Q: The target is dTDP-4-dehydrorhamnose 3,5-epimerase from Rhabditida, with this sequence: MSQQKRVKTAIKSVEEFPDLKIISKKIFHDNRGYFVETYNEAEWSEELNFRKDFKQDNHSFSFHGVLRGLHSQPGMGKLVSVISGEIFDVAVDIRPESATYGQWHSVILNEMNGDSLWIPDGFAHGFQCLSKTGAHVTYKCTAIYNPETEFGEGIVLLVRVFQS

The starting minibinder is: MSAELMKFLVEAWRKFVDLMNNGVDKKSEEEFKDKLSEIVDDIEEEFKKASKDDDDDDEDLEELKEALQFMKDFFKDFLQVFFKRNQ

A model of the two together, with the target as the first chain:
């Protein structure tokens, strides 16, 4: 009847934004370097409560100090990870009926902490590279990029809804 | 939201992003904060010059000011973290 417990990636909701998840990945170090599992559908999908499969994976490199975003696309969730370097990662709640509309959550993501941020549909995403060597960032997206529905100045729409 | 108000908000956002991307190695944190305030003041003045003096423009000006304050606070968070990590 007993089963061996597996060491699992820790996934926790952000307290003020329970739909945002921080994934603390286990990094296995040895004398050759390290290994880290960066996505595991069998272990992660139930906890992240995915409605859709990941459809598109992206990779960017940003120089020191570069800011990207904010971007949002209806129907697109993103699992954001750092392969090398360090970023200040930000998700802004732009869901019109949310009690936290217009507020944002930020987290440091880097190679050393192994943390990833799950950003569901309804948030705008951006980041700034903090590392002097630049940052390699990957995103697993639940939708294919659609330029007709993506908006890059999501912040201004957020402020407009604040007025109503 | 009027198309005119949206134009000024998009311009402000682009100016904030450009400031961040083009000056990180040339300015102190305080100089960046001063530049954020300059952008706010400049955009507000441009809006006042472009708009009619009527009650509808007063409502749009208040929306603009609130949006600009939000942007300023948002980018101050980036500056604070950036300079803390790169001291």
């Amino acid at each position: 009847m007993s089963q061996q417990k597996r060491v699992k990636t820790a996934i926790k909701s952000v307290e003020e934004f329970p739909d945002l998840k921080i994934i603390s990945k286990k990094i296995f170090h040895d004398n050759r370097g390290y290994f880290v599992e960066t996505y595991n559908e069998a272990e992660w999908s139930e906890e992240l409560n995915f409605r859709k499969d990941f459809k598109q994976d992206n990779h960017s490199f940003s120089f020191h100090g570069v800011l990207r975003g904010l971007h949002s696309q209806p129907g697109m969730g993103k699992l954001v990870s750092v392969i090398s370097g360090e970023i200040f990662d930000v998700a802004v709640d732009i869901r019109p009926e949310s009690a936290t509309y217009g507020q944002w959550h930020s987290v440091i993501l880097n190679e050393m902490n192994g943390d990833s941020l799950w950003i569901p549909d309804g948030f705008a995403h951006g980041f700034q590279c903090l590392s002097k060597t630049g940052a390699h960032v990957t995103y697993k997206c639940t939708a294919i990029y659609n330029p007709e529905t993506e908006f890059g100045e999501g912040i201004v729409l957020l402020v407009r809804v604040f007025q109503s | 939201m009027s198309a005119e108000l949206m134009k000024f908000l998009v311009e402000a956002w682009r100016k904030f992003v450009d400031l961040m991307n083009n000056g990180v190695d040339k300015k102190s944190e305080e100089e960046f904060k001063d530049k954020l305030s300059e952008i706010v003041d400049d955009i507000e003045e441009e809006f006042k010059k472009a708009s009619k003096d009527d009650d509808d423009d007063d409502e749009d000006l208040e929306e603009l000011k609130e949006a600009l304050q939000f942007m300023k606070d948002f980018f101050k968070d980036f500056l604070q973290v950036f300079f803390k990590r790169n001291q």

A: All structures and binding outcomes here are computed predictions, not laboratory measurements.

Q: Is predicted binding weaker or stronger when the binder carries R14K and M20H?

A: Weaker, so the starting design stays. Both mutations lie in helix 1, where position 14 makes no lasting target contact either way. M20 grazes the target's G65, L67 and Q128, whereas histidine packs against L67 and Q128 and hydrogen-bonds to Q128 and the G65 backbone. The binder's R85 also loses contact with target L130, but the contacts don't clearly explain the drop.

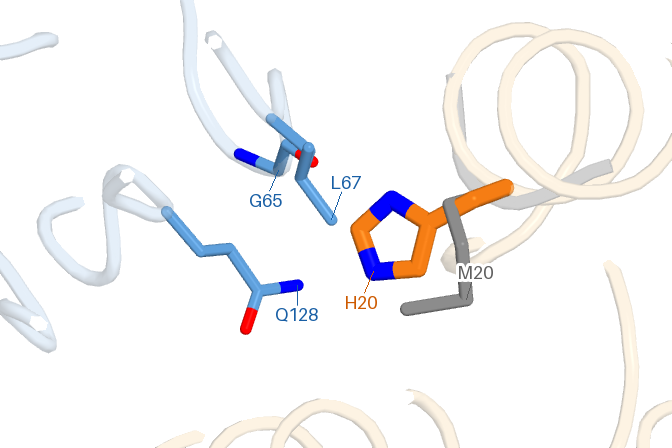
M20H beside target G65, L67 and Q128, with the old side chain gray, the new one orange and target residues blue. Here and below, any dashes link polar atoms that lie close in one sampled model; the text goes by what most predictions agree on, which may be fewer bonds.

Q: Up, down or flat: how does W13Y affect predicted binding?

A: Up, making this the best design so far. In helix 1, tryptophan rests against the target's L70 and I155. Tyrosine lies against target E153, G154 and I155 and hydrogen-bonds to the backbone of G69 and L70. An aromatic ring with a polar tip plausibly suits this spot, where a loop offers backbone partners. The binder's D25 also gains a hydrogen bond to target H64.

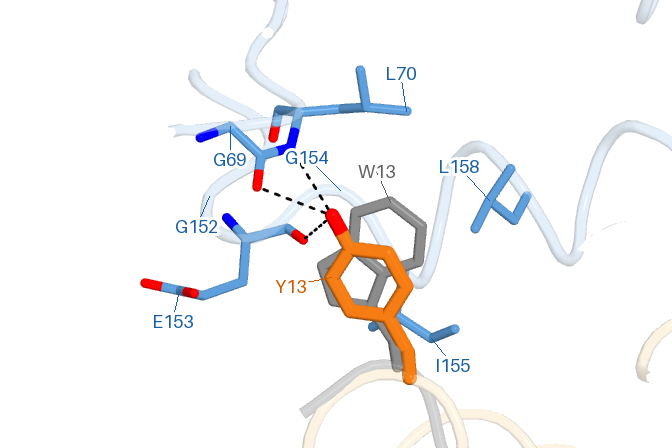
W13Y with target G69, L70, E153, G154 and I155.

Q: I'm deciding whether to order the candidate with D73K and V81T. Is it predicted to bind better or worse than the best design so far?

A: Neither, it's about the same, and the pair is dropped. In helix 3, D73K gives up a faint contact with target W104. Threonine at 81 touches target F88 and L130 as valine does, probably because the two have similar branched shapes.

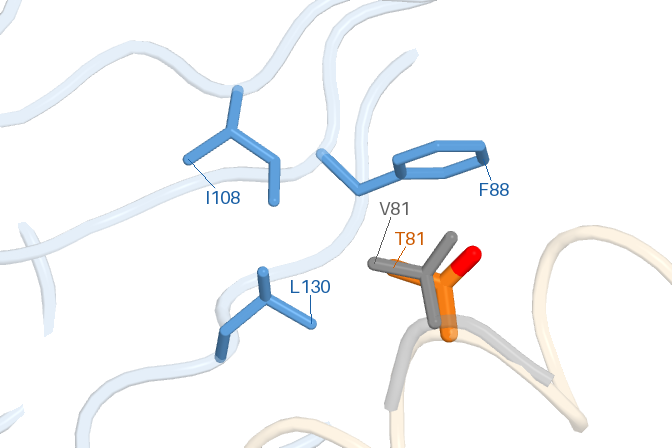
V81T with target F88, I108 and L130.

Q: Are Y13N and F74E good or bad news for predicted binding?

A: Very bad news, and neither is kept. This candidate cannot be placed reliably on the target, so its contacts are unknown. Asparagine may be too short to reach the target backbone that Y13 bonds to. F74, in helix 3, sits among target L70, V90, V92 and W104, a hydrophobic patch where burying glutamate's charge should be costly. Either mutation, or both, could be responsible.

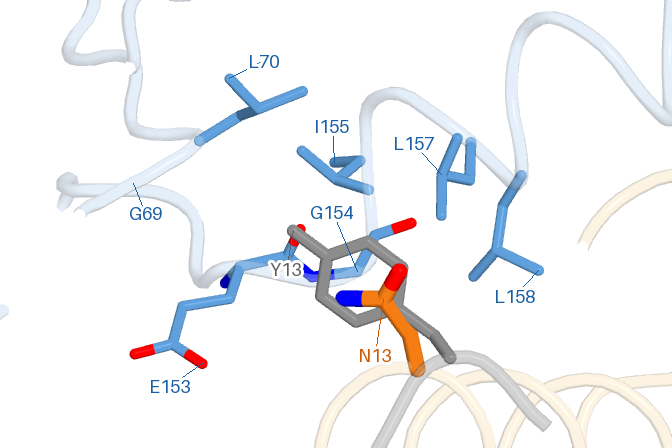
Y13N with target G69, L70, E153, G154 and I155.

Q: Categorise L9A, V24Y, D77E and R85Y together: predicted to enhance affinity, reduce it or leave it alone?

A: Predicted to enhance it, and all four join the best design so far. In helix 1, L9A trades contact with target V159 for L158. The binder's loop residue V24 only brushes target G65 and Q128, while tyrosine rests on G65 and hydrogen-bonds to Q128.

In helix 3, the longer E77 keeps aspartate's hydrogen bond to target W104, adds one to S106 and reaches F88. R85Y replaces a salt bridge to target E86 with a hydrogen bond and packing, keeping L130 but leaving I108. The binder's D25 loses its bond to target H64. Extra reach at 24 and 77 may help, though no mutation can be credited alone.

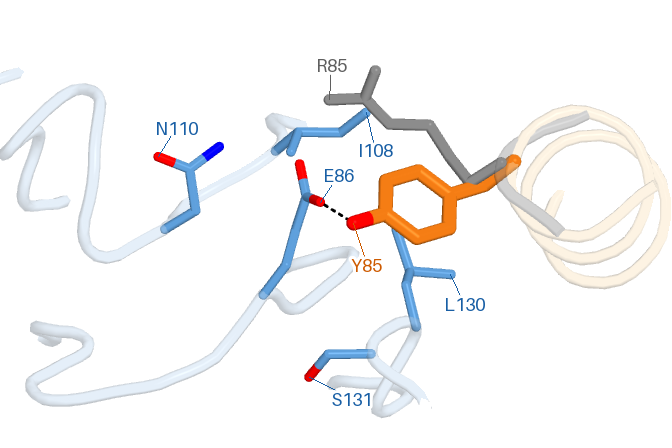
R85Y with target E86, I108 and L130.

Q: How would binding shift if the binder took on Y13F and Y85K?

A: It is predicted to weaken sharply, so both are discarded. Phenylalanine touches target L70 and I155 but, lacking the hydroxyl, loses the backbone bonds to G69 and L70. K85 forms a salt bridge with target E86 and still meets L130. Elsewhere, binder F78 loses target F127, and binder N86 loses its bond to target H64. The missing hydroxyl at 13 is a plausible cause, but so is the missing ring at 85.

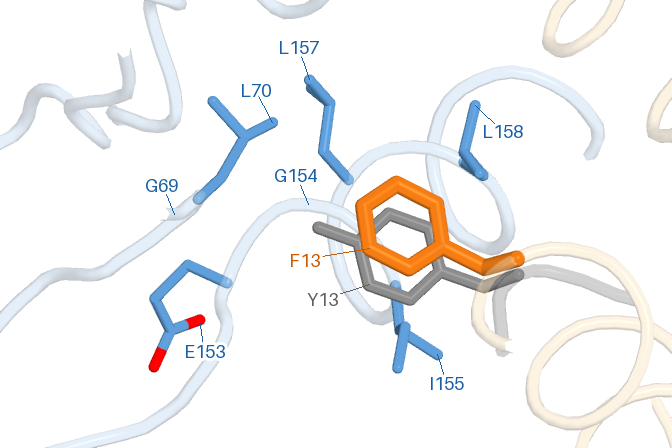
Y13F with target G69, L70, E153 and I155.

Q: Weaker or stronger in the predictions: the binder with L5F and E63K?

A: Neither, so the best design so far stands. In helix 1, L5 leans on target F162, while phenylalanine only skims V161. In helix 3, E63K removes a glancing contact with target V161. These contacts seem to contribute little.

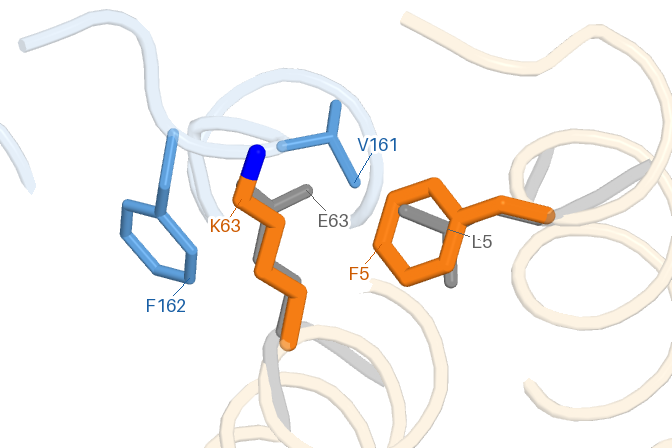
E63K and L5F with target V161 and F162.

Q: Do V10A and F70W send predicted binding up, send it down or leave it flat?

A: Up, and both are carried forward. Position 10 in helix 1 is marginal, brushing target L158 before and I155 after. In helix 3, F70 contacts target G102, W104, L157 and R160. Tryptophan keeps G102 and W104, exchanges the others for V92 and hydrogen-bonds to the G102 backbone. Its ring NH, which phenylalanine lacks, may explain the gain, although V10A could contribute.

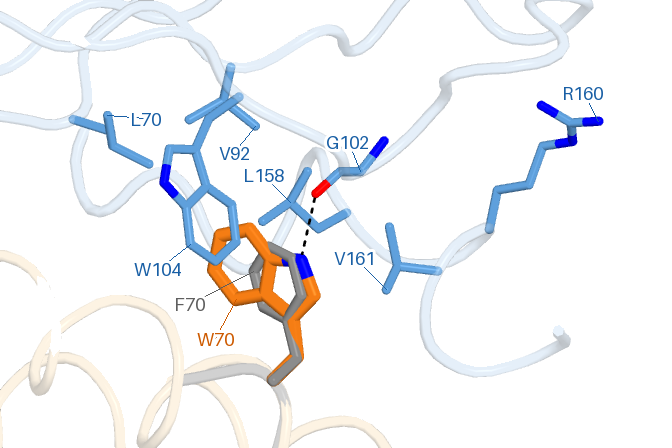
F70W with target V92, G102 and W104.

Q: Suppose I order the candidate with Y13H and F82Q. Should I expect better or worse binding than from the best design so far?

A: Far worse: predicted binding drops, no dependable bound arrangement emerges, and neither mutation stays. Histidine is shorter than tyrosine and may miss the backbone of target G69 and L70. F82Q removes a helix 3 ring that covers target H64, G65, Q128 and L130. Their effects can't be separated.

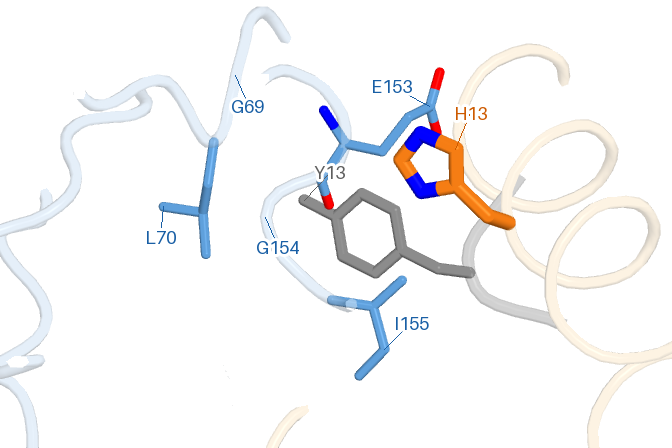
Y13H, laid onto the earlier design's pose, with target G69, L70 and E153.

Q: What kind of news is M20S for predicted binding?

A: Bad news, so methionine stays. Both side chains touch target L67. Binder N21 loses its packing against target L67, and binder F82 against target Q128, while the binder's M6, Y13 and Y24 gain contacts with target F162, G69 and Q128 respectively. That mixed picture settles little. Methionine's long nonpolar chain may simply suit the leucine better, which would also fit the earlier candidate containing M20H.

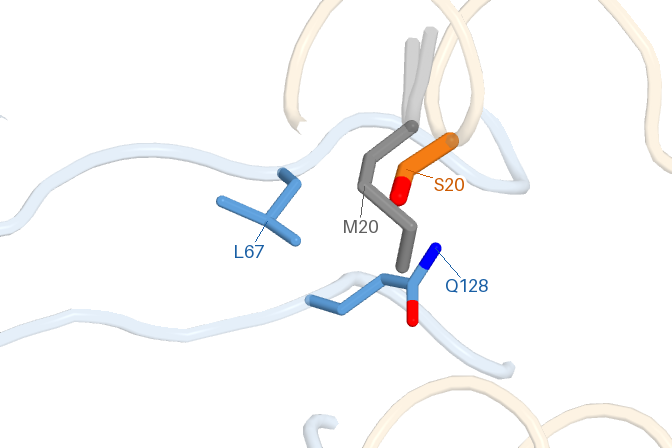
M20S with target L67 and Q128.

Q: How would you categorise E77K with Y85P: enhancing, reducing or neutral for predicted affinity?

A: Reducing, and both are left behind. Lysine keeps contact with target F88 but loses W104 and S106, presumably because it cannot accept hydrogen bonds as glutamate does. Proline gives up target E86 and L130 and may distort the end of helix 3. Consistent with that, the binder's neighbouring N86 loses its bonds to target H64 and the L130 backbone.

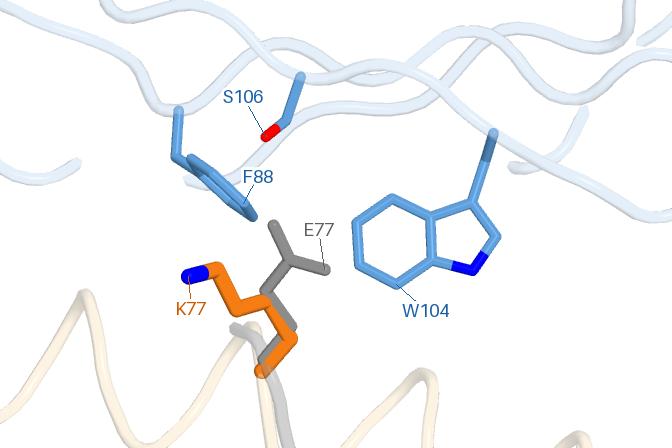
E77K with target F88, W104 and S106.

Q: How would predicted binding shift with E63Q?

A: It would probably not shift, so E63 remains. Glutamate only grazes target F162, and glutamine has no stable contact, leaving little to gain or lose by removing the charge.

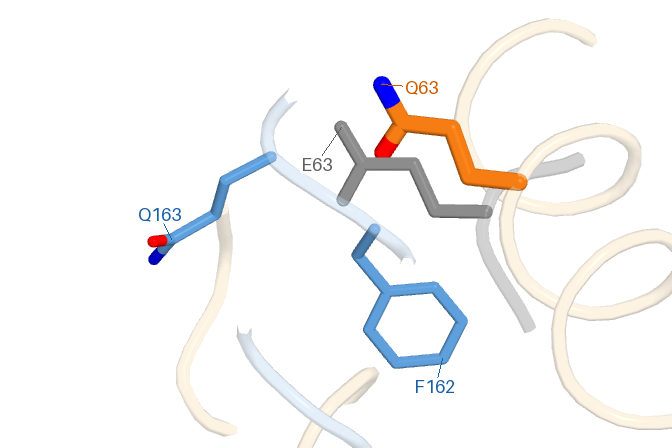
E63Q with target F162 and Q163.

Q: Is the binder with M1E expected to be weaker or stronger?

A: Neither, and the mutation is not adopted. At the binder's N-terminus, methionine just brushes target V159, and glutamate makes no lasting contact. The position appears peripheral.

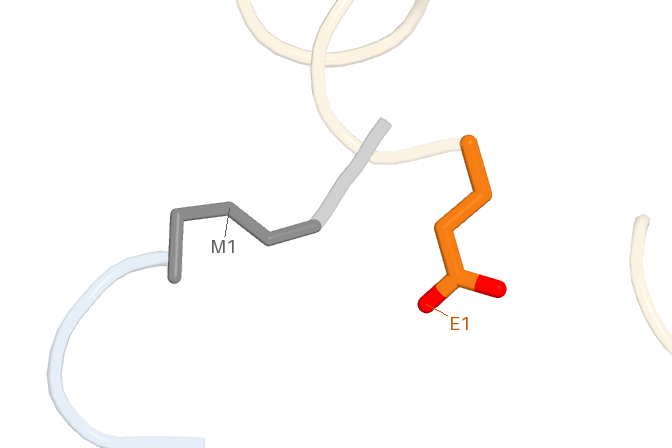
M1E, with the old binder laid onto the new pose and no target residue near enough to draw.

Q: Up, down or flat: what do Y13W and E63L do to modelled binding?

A: Flat, so Y13 and E63 stay. Tryptophan loses the bonds to the target's G69 and L70 backbone but lies against L70, E153 and L157. L63 settles against target V161, replacing a faint touch on F162. Tyrosine outperforms tryptophan in the starting design, so either L63 compensates or the intervening mutations change the preference. The backbone bonds are apparently not indispensable.

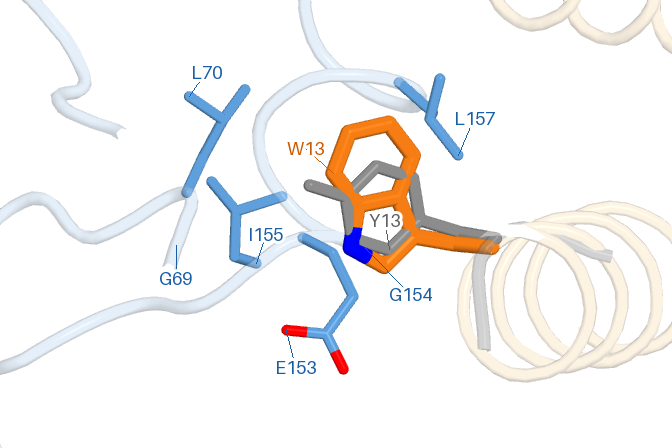
Y13W with target G69, L70, E153 and L157.

Q: I'm weighing an order for N21D, E63L, F78Y and Y85V together. Is predicted binding better or worse than for the best design so far?

A: Much worse, with no trustworthy placement on the target, and none is retained. N21, in helix 1, hydrogen-bonds to the backbone of target L67, and aspartate lacks its donor group. F78, in helix 3, nestles among target L67, F88, V90, F127 and Q128, where an added hydroxyl may not fit. Valine at 85 cannot reproduce tyrosine's bond to target E86. E63L appears in a neutral candidate too, so it is the least suspect, but the cause isn't isolated.

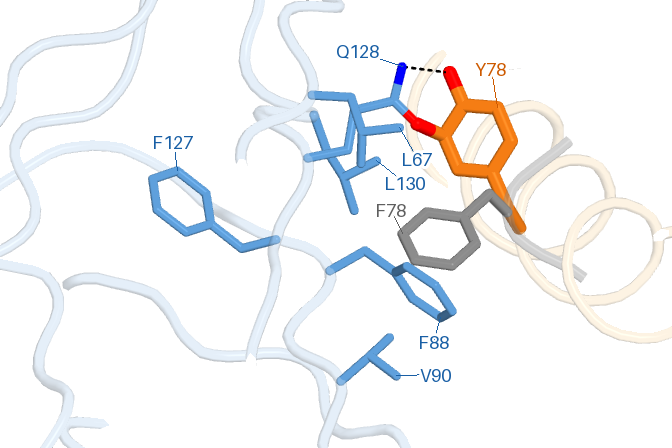
F78Y with target L67, F88, V90, F127 and Q128.

Q: Is D73Q good or bad news for computed binding?

A: Neither good nor bad, so D73 stays. Both side chains merely skim target W104, which suggests that charge matters little here.

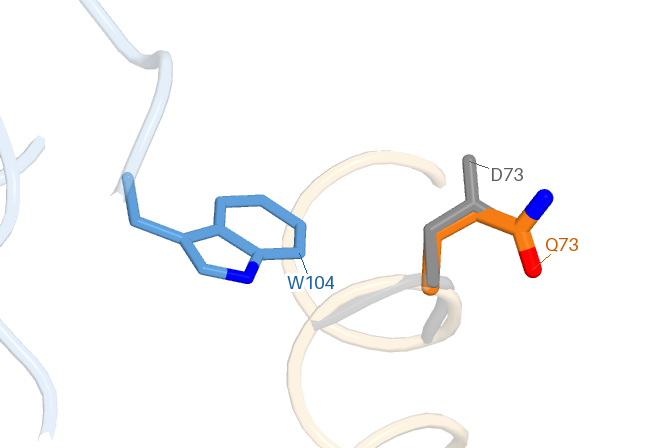
D73Q with target W104.

Q: Categorise the prediction for E63R: affinity-enhancing, affinity-reducing or affinity-neutral?

A: Affinity-neutral in the prediction, and it is not kept. A slight touch on target F162 gives way to one on S164, and binder M6 gains contact with target F162. Even charge reversal seems tolerated at this position.

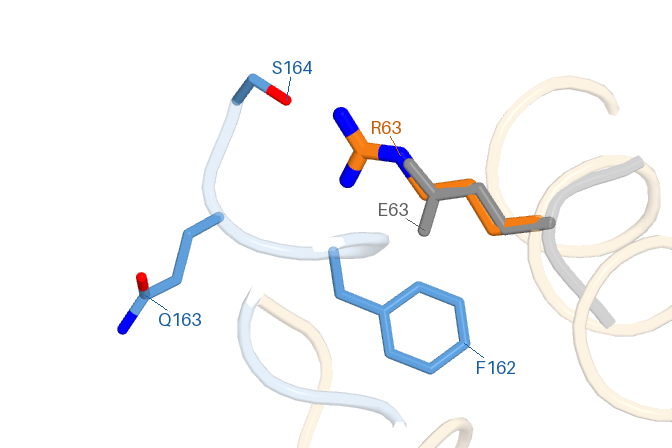
E63R with target F162, Q163 and S164.

Q: Which design comes out best overall?

A: The one carrying L9A, V10A, W13Y, V24Y, F70W, D77E and R85Y, predicted to bind far better than the start, with a confidently modelled interface: MSAELMKFAAEAYRKFVDLMNNGYDKKSEEEFKDKLSEIVDDIEEEFKKASKDDDDDDEDLEELKEALQWMKDFFKEFLQVFFKYNQ

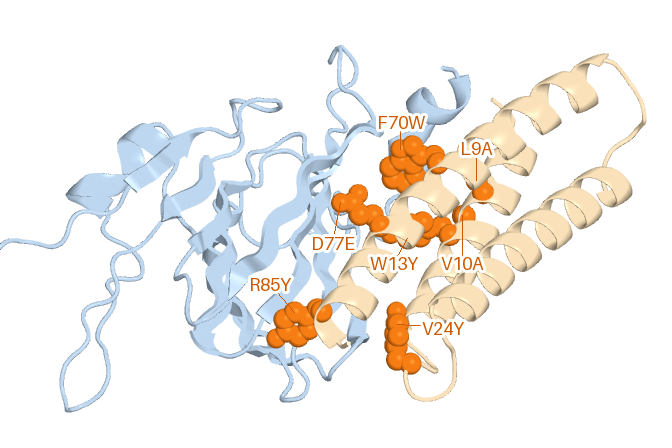
The whole final complex, with the target pale blue, the binder pale orange and side chains that differ from the start as orange spheres.

Q: What does this target want from a binder?

A: The predictions favor a hydrophobic, largely aromatic face on helix 3. Binder W70 and F74 cover the area around target V92 and W104, while binder F75, F78, V81 and F82 cover that around target L67, F88 and L130. Helix 1 adds M20, where methionine fares better than serine.

Around that core, they favor side chains that both pack and hydrogen-bond. The binder's Y13, N21 and W70 reach the target backbone, at G69 and L70, at L67 and at G102 respectively. Binder Y24 bonds to target Q128, E77 to target W104 and S106, and Y85 to target E86. Binder N86 adds bonds to target H64 and the L130 backbone.

They disfavor candidates with polar replacements at binder positions 20, 74, 78 or 82, smaller residues at 13, or lysine at 77 with proline at 85, though most of that evidence comes from combined mutations. The changes tried at binder positions 1, 5, 63 and 73 offer little predicted gain.